The binder covers a mixed surface on a 4Fe-4S Wbl-type domain-containing protein from Corynebacterium. Nonpolar patches on the target's short helices run across the middle, bordered by aspartates, arginines and stretches of exposed backbone.

Target sequence: MTWAARARCGGDPRPWDLDTYRTRGDAETACRLVCRGCPVIADCATDAADAGDAYVIRAGVCLWPGTAAGRQRPEDTRRLHSIAHQHRQDT

Starting binder, an 87-residue miniprotein: PAALPASRRAWLERNRARRRASAAGRKYLSAPVAQMFIDRLRRSLDGDPDYSGMSREDLEEMAQFLLRNASEGHRREARRLLRRVRQ

Modelled complex:
Amino acid sequence: MTWAARARCGGDPRPWDLDTYRTRGDAETACRLVCRGCPVIADCATDAADAGDAYVIRAGVCLWPGTAAGRQRPEDTRRLHSIAHQHRQDT
Amino acid sequence: PAALPASRRAWLERNRARRRASAAGRKYLSAPVAQMFIDRLRRSLDGDPDYSGMSREDLEEMAQFLLRNASEGHRREARRLLRRVRQ
Repeated sequence: MTWAARARCGGDPRPWDLDTYRTRGDAETACRLVCRGCPVIADCATDAADAGDAYVIRAGVCLWPGTAAGRQRPEDTRRLHSIAHQHRQDT
Repeated sequence: PAALPASRRAWLERNRARRRASAAGRKYLSAPVAQMFIDRLRRSLDGDPDYSGMSREDLEEMAQFLLRNASEGHRREARRLLRRVRQ
């Protein structure tokens, strides 16, 4: 059983899919809210950075792609690593 | 640590065009998504320790988000819950 079993985003993925929201503003509001209180943010952030996720909310970050083929932006990768470092006590 | 399954990541990529087309035509959040926000709001107000990390301001923001984005039934519930947030 992994950190993913403790995450708040288990089950239905749609709230974490950025395509769920009609506007960028609504998606940004959602990303502040959907991961609030999640006990495994450090693991989630690390996984998201390693996987290069885009078009998804991970660890409270809206991962909008840059211009390069729908890929995670380098600044978001760095932000995810920073979040993981800040929350290391969760492990 | 274990990552999200590769099959789920692949699923998101394969279905993206279909999801974008569906979302573009929607006036409101889908019922399951709106319900997830409603459940979190209610559990926090009910004192669920798993949801104790949300401030009153967070709860108001969540309720108002639902008022902008949810269909009528969920908007009605969001109004009831917002009254509880404000007492």

The binder's first two helices face target Pro13, Asp17, Asp19 and Asp53. Its third crosses target Pro15 and Val34, and its fourth lies along the target helix bearing Asp26, Arg32 and Leu33. Every structure and change in binding here is computed rather than measured. Each design makes substitutions in the template, the best binder so far.

## Design 1: positions 37 and 62

We flag valine in place of Phe37, with phenylalanine in place of Met62, as probably looser than the template. The original side chains rest on adjacent target residues, Val34 and Leu33 respectively. Shrinking one while stiffening the other may spoil that fit, but no reliable pose emerges to show how.

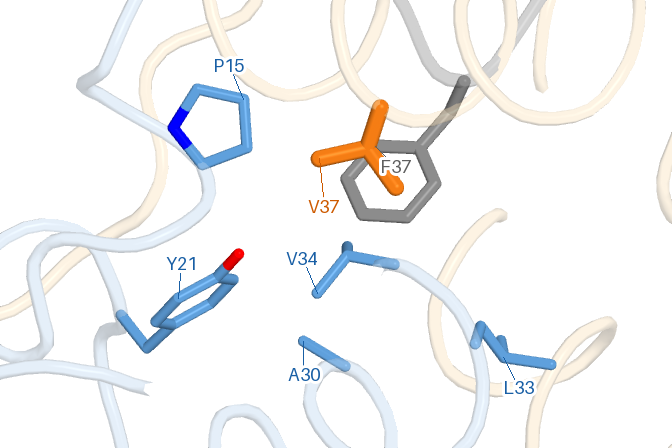
Valine in place of binder Phe37 near target Ala30, Leu33 and Val34, with the old side chain gray, the new one orange and target residues blue. Throughout, dashed lines are the polar contacts of just the one model drawn; the text goes by what most predictions agree on, which may be fewer bonds.

## Design 2: position 30

With proline in place of Ser30, predicted binding goes up sharply. The serine only grazes target Arg14, whereas the proline sits against target Thr20. Binder Met36 also reaches target Trp16, though binder Lys27 loses a backbone hydrogen bond to target Arg22. Proline restricts the backbone, so it may steady the loop leading into the third helix. This becomes the template.

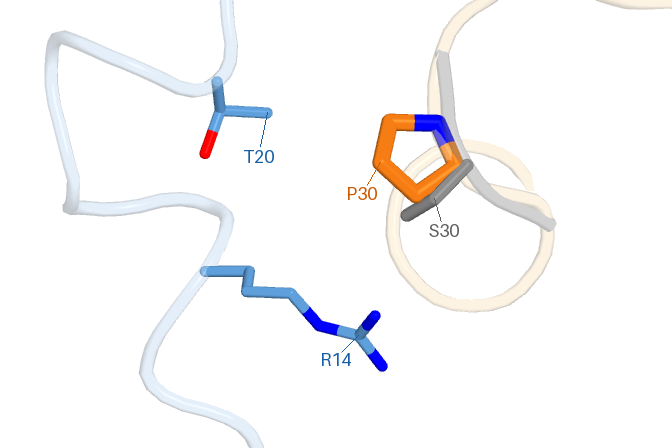
Proline in place of binder Ser30, with target Arg14 and Thr20.

## Design 3: positions 1, 40, 54 and 65

The modeled complex suggests that tryptophan in place of Pro1, tyrosine in place of Arg40, glutamine in place of Met54 and lysine in place of Phe65 together loosen binding greatly. The tryptophan spreads over target Cys9, Asp17 and Val56, and the glutamine adds target Leu33. The lysine forms a salt bridge with target Asp26 but gives up Tyr21. Tyr40 trades the arginine's hydrogen bonds to the backbone of target Arg8 and Val34 for one to Leu33. Those losses may matter, though no substitution is isolated.

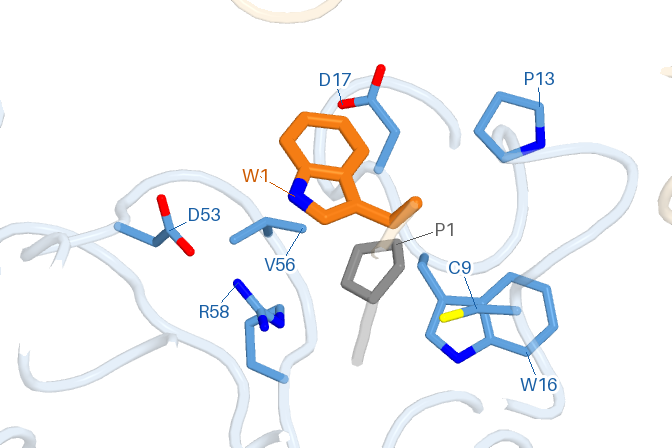
Tryptophan in place of binder Pro1, with target Cys9, Asp17, Val56 and Arg58.

## Design 4: positions 23, 37, 61 and 62

Introducing glycine in place of Ala23, isoleucine in place of Phe37, methionine in place of Glu61 and glutamine in place of Met62 greatly decreases predicted affinity. The model cannot place this binder with confidence. The substitutions remove the acid paired with target Arg32 and again alter the side chains covering target Leu33 and Val34, a plausible source of trouble.

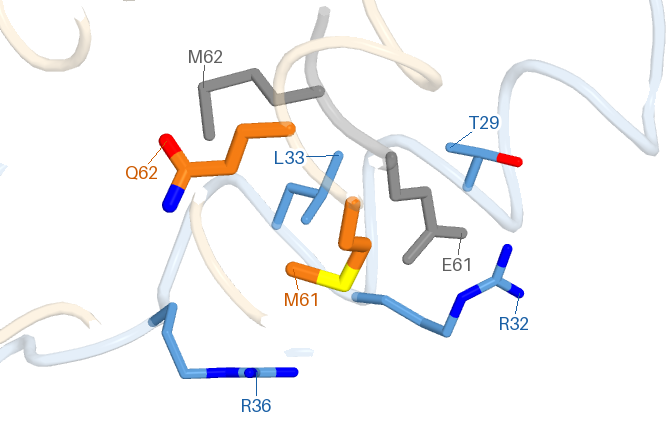
Methionine in place of binder Glu61 and glutamine in place of Met62, laid onto the earlier pose beside target Thr29, Arg32, Leu33 and Arg36.

## Design 5: position 1

Swap in phenylalanine in place of Pro1 and the design is expected to bind much like the template. Both rings lie against target Cys9 and Trp16. Phenylalanine adds target Pro13 and rests on Arg58 instead of making a backbone hydrogen bond to it, for no net gain. Proline stays.

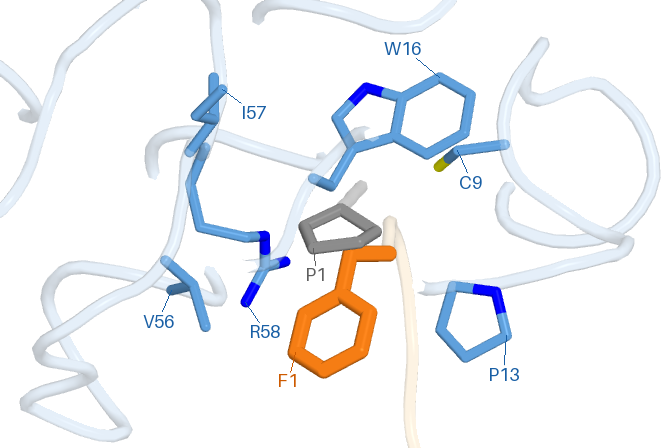
Phenylalanine in place of binder Pro1, with target Cys9, Pro13, Trp16 and Arg58.

## Design 6: position 1

Leucine in place of Pro1 is a neutral change for predicted binding. It makes no lasting contact with the target, so the proline's interactions disappear at no apparent cost. This end of the chain probably contributes little, and the template stands.

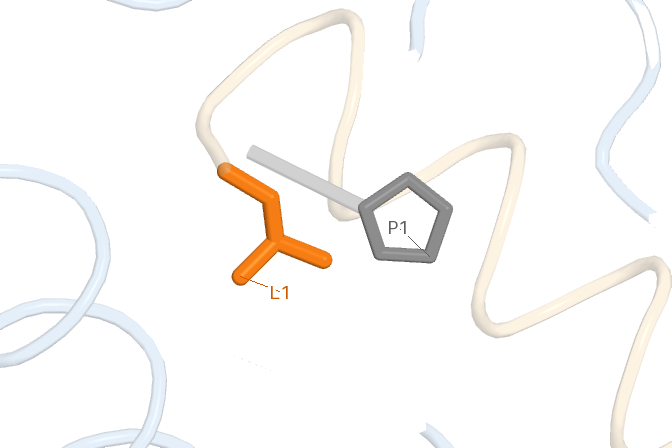
Leucine in place of binder Pro1, with the old binder laid onto the new pose and no target residue near enough to draw.

## Design 7: positions 65 and 74

We flag leucine in place of Phe65, with glutamine in place of His74, as probably tighter than the template. Leucine keeps the ring's contact with target Asp26 but drops Tyr21 and Thr29, and neither residue at binder position 74 engages the target. Elsewhere, binder Leu12 meets target Val56 and binder Asp58 meets target Leu33. The binder may settle differently, although the local contacts do not explain the gain. Both substitutions carry forward.

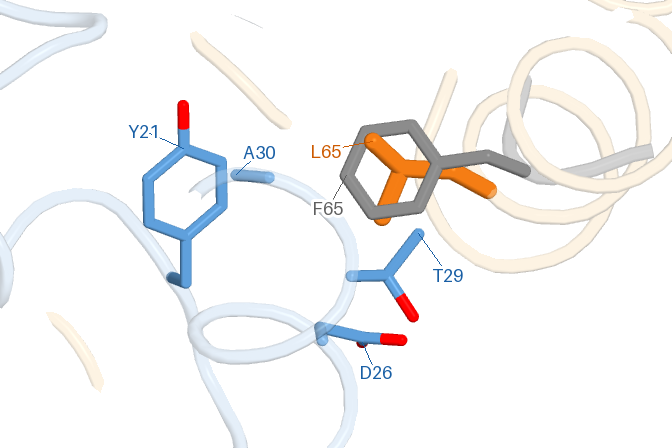
Leucine in place of binder Phe65, with target Tyr21, Asp26 and Thr29.

## Design 8: positions 36 and 65

With phenylalanine in place of both Met36 and Leu65, predicted binding goes down. Phe36 keeps the methionine's contacts with target Pro15 and Trp16 and adds Val34, while Phe65 recovers target Tyr21 and Thr29. Extra contact evidently need not help. Rigid rings may fit these spots less comfortably than aliphatic chains, but their effects cannot be separated.

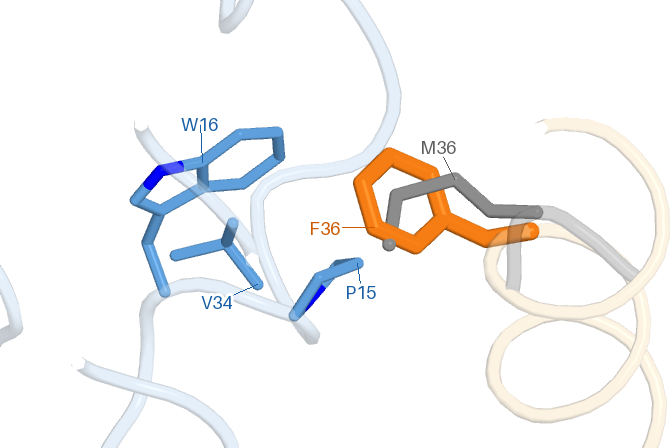
Phenylalanine in place of binder Met36, with target Pro15, Trp16 and Val34.

## Design 9: positions 4, 27, 61 and 68

The model suggests that valine in place of Leu4, arginine in place of Lys27, tryptophan in place of Glu61 and glutamate in place of Arg68 loosen binding considerably. Val4 picks up target Ala4, and Arg27 gains a backbone hydrogen bond to target Arg22. However, Trp61 lies on target Arg32 and Leu33 without the former salt bridge, and Glu68 turns a salt bridge with target Asp26 into a meeting of like charges. Lost charge pairing is the likeliest explanation.

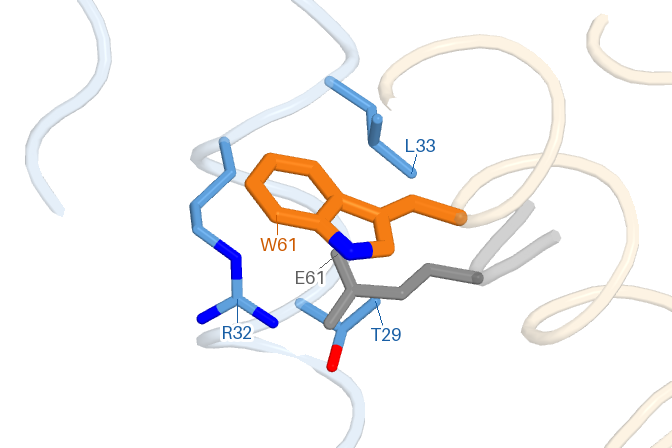
Tryptophan in place of binder Glu61, with target Thr29, Arg32 and Leu33.

## Design 10: positions 4 and 69

Introducing isoleucine in place of Leu4 and lysine in place of Asn69 decreases computed affinity. Isoleucine finds target Ala4, Ala5, Cys9 and Gly10, where leucine had no stable partner. Lysine exchanges the asparagine's hydrogen bond to target Asp26 for a salt bridge. Both look reasonable, and the contacts leave the decline unexplained.

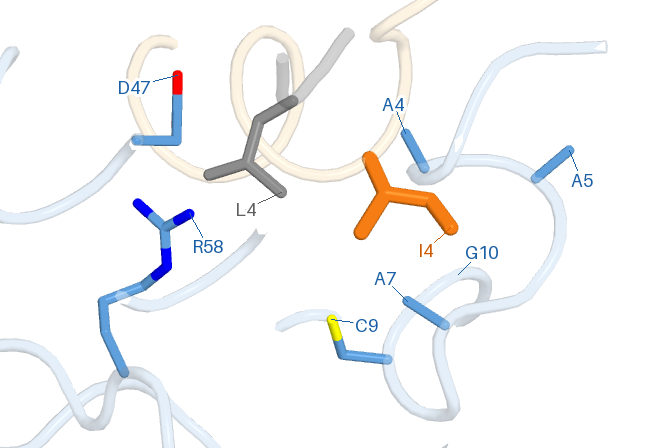
Isoleucine in place of binder Leu4, with target Ala4, Ala5, Cys9 and Gly10.

## Design 11: position 23

Swap in tyrosine in place of Ala23 and predicted binding stays about level. Alanine merely brushes target Asp19 and Arg22. The ring rests on target Asp19 and Thr20, but binder Arg26 loses its hydrogen bond to that threonine's backbone. The effects may cancel, and alanine stays.

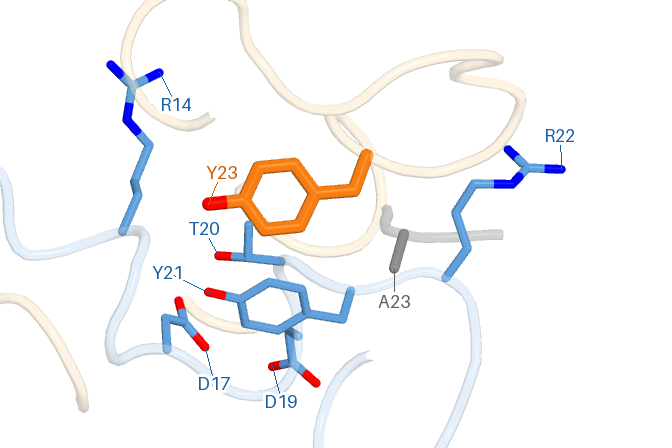
Tyrosine in place of binder Ala23, with target Asp19, Thr20 and Arg22.

## Design 12: positions 8 and 62

Methionine in place of Arg8, with isoleucine in place of Met62, is a setback for predicted binding. Met8 keeps target Pro13 and adds Trp16, but loses the arginine's contact with Cys9, including a hydrogen bond to its backbone. Ile62 still touches target Leu33, though its branched shape may suit the helix less well. Either substitution could be responsible.

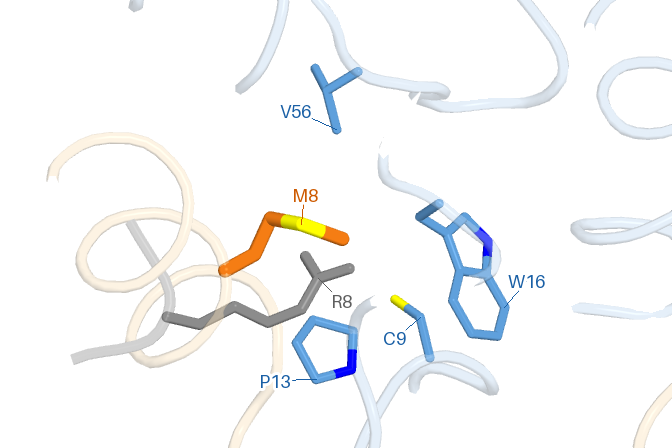
Methionine in place of binder Arg8, with target Cys9, Pro13 and Trp16.

## Design 13: position 54

We flag tyrosine in place of Met54 as probably tighter than the template. Methionine touches only target Arg36. Tyrosine keeps that contact, extends over target Leu33 and hydrogen bonds to its backbone, while binder Arg40 settles against target Val34. A ring tipped with a hydroxyl seems well matched to nonpolar surface beside exposed backbone. Tyr54 joins the template.

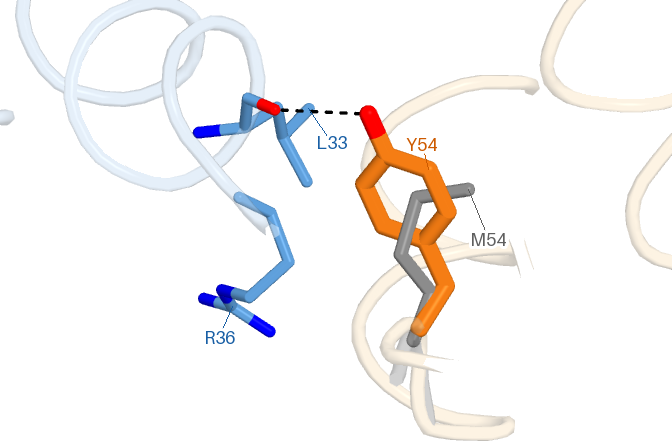
Tyrosine in place of binder Met54, with target Leu33 and Arg36.

## Design 14: positions 2, 54, 61 and 69

With proline in place of Ala2, arginine in place of Tyr54, alanine in place of Glu61 and histidine in place of Asn69, predicted binding falls steeply. The proline hardly reaches the target. Arg54 hydrogen bonds to the backbone of target Arg36, but abandons Leu33 and brings positive charge near target Arg8. Ala61 cannot pair with target Arg32, and His69 keeps a hydrogen bond to target Asp26 but not Arg22. These losses probably accumulate.

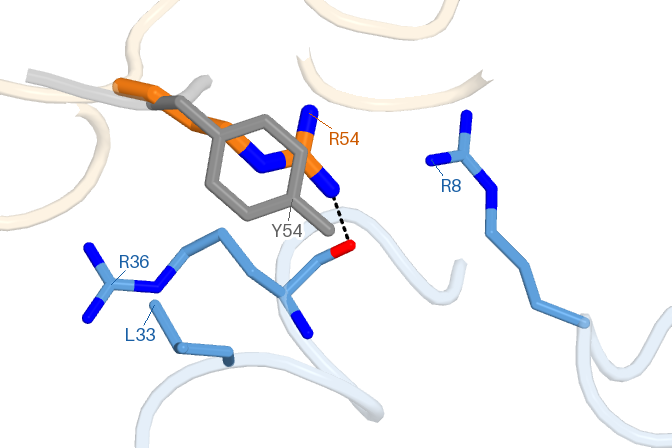
Arginine in place of binder Tyr54, with target Arg8, Leu33 and Arg36.

## Design 15: positions 8, 22, 50 and 53

The modeled complex suggests that methionine in place of Arg8, glutamate in place of Ser22, arginine in place of Asp50 and alanine in place of Gly53 tighten binding. Met8 now covers target Cys9, Pro13 and Trp16, and binder Pro5 closes onto target Cys9 and Gly10. Ala53 leans on target Arg36, replacing a backbone hydrogen bond. Arg50 keeps its backbone hydrogen bond to target Arg8 despite the like charge, and position 22 stays clear of the target.

Better nonpolar packing may explain the gain, but Met8 also appears in the less favorable design 12, so credit belongs to the set. All four carry forward.

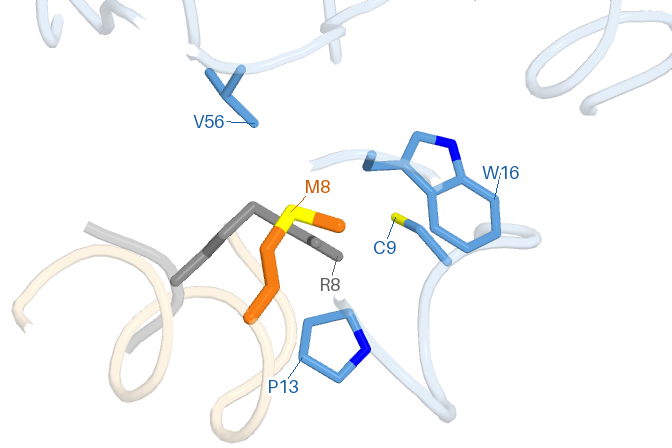
Methionine in place of binder Arg8, with target Cys9, Pro13, Trp16 and Val56.

## Design 16: positions 7, 16, 40 and 50

Introducing leucine in place of Ser7, glycine in place of Arg16, isoleucine in place of Arg40 and glutamate in place of Arg50 decreases predicted affinity. Leu7 forfeits hydrogen bonds to the backbone of target Gly10 and Gly11, and Ile40 the one to target Val34. Gly16 loses both the salt bridge with target Asp19 and the contact with Tyr55. Glu50 keeps the backbone bond and removes a like charge near target Arg8, apparently too little to compensate.

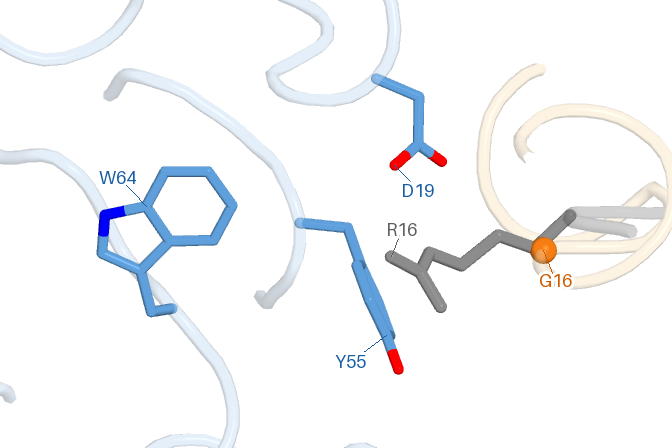
Glycine in place of binder Arg16, with target Asp19, Tyr55 and Trp64.

## What this target wants

Design 15 is the best overall, with a confidently modeled interface and much stronger predicted binding than the starting binder. It carries Met8, Glu22, Pro30, Arg50, Ala53, Tyr54, Leu65 and Gln74.

Final sequence: PAALPASMRAWLERNRARRRAEAAGRKYLPAPVAQMFIDRLRRSLDGDPRYSAYSREDLEEMAQLLLRNASEGQRREARRLLRRVRQ

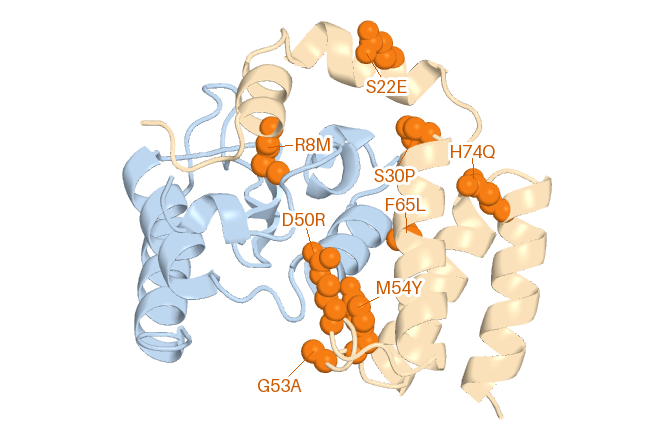
The final complex, with the target pale blue, the binder pale orange and side chains that differ from the start as orange spheres.

The predictions most clearly favor binder Pro30, in the loop beside target Arg14 and Thr20, and binder Tyr54, over target Leu33 and Arg36, since each helps on its own. Less directly, they favor a nonpolar center, with binder Met36 on target Pro15 and Trp16, Phe37 on target Val34 and Met62 on target Leu33. Binder Met8 and Leu65 are supported only in combination with other substitutions.

Around that center, the predictions favor complementary charges: binder Arg9 for target Asp53, Arg16 and Arg19 for target Asp19, Asp58 for target Arg36, Glu61 for target Arg32 and Arg68 for target Asp26. They also favor keeping hydrogen bond donors at binder Ser7, Arg40 and Asn69.

Avoid removing the acid at binder position 61, placing an acid opposite target Asp26, or changing binder Phe37 and Met62 together, bearing in mind that these warnings come from combined substitutions. Extra bulk at binder position 1 or 23 brings no predicted benefit.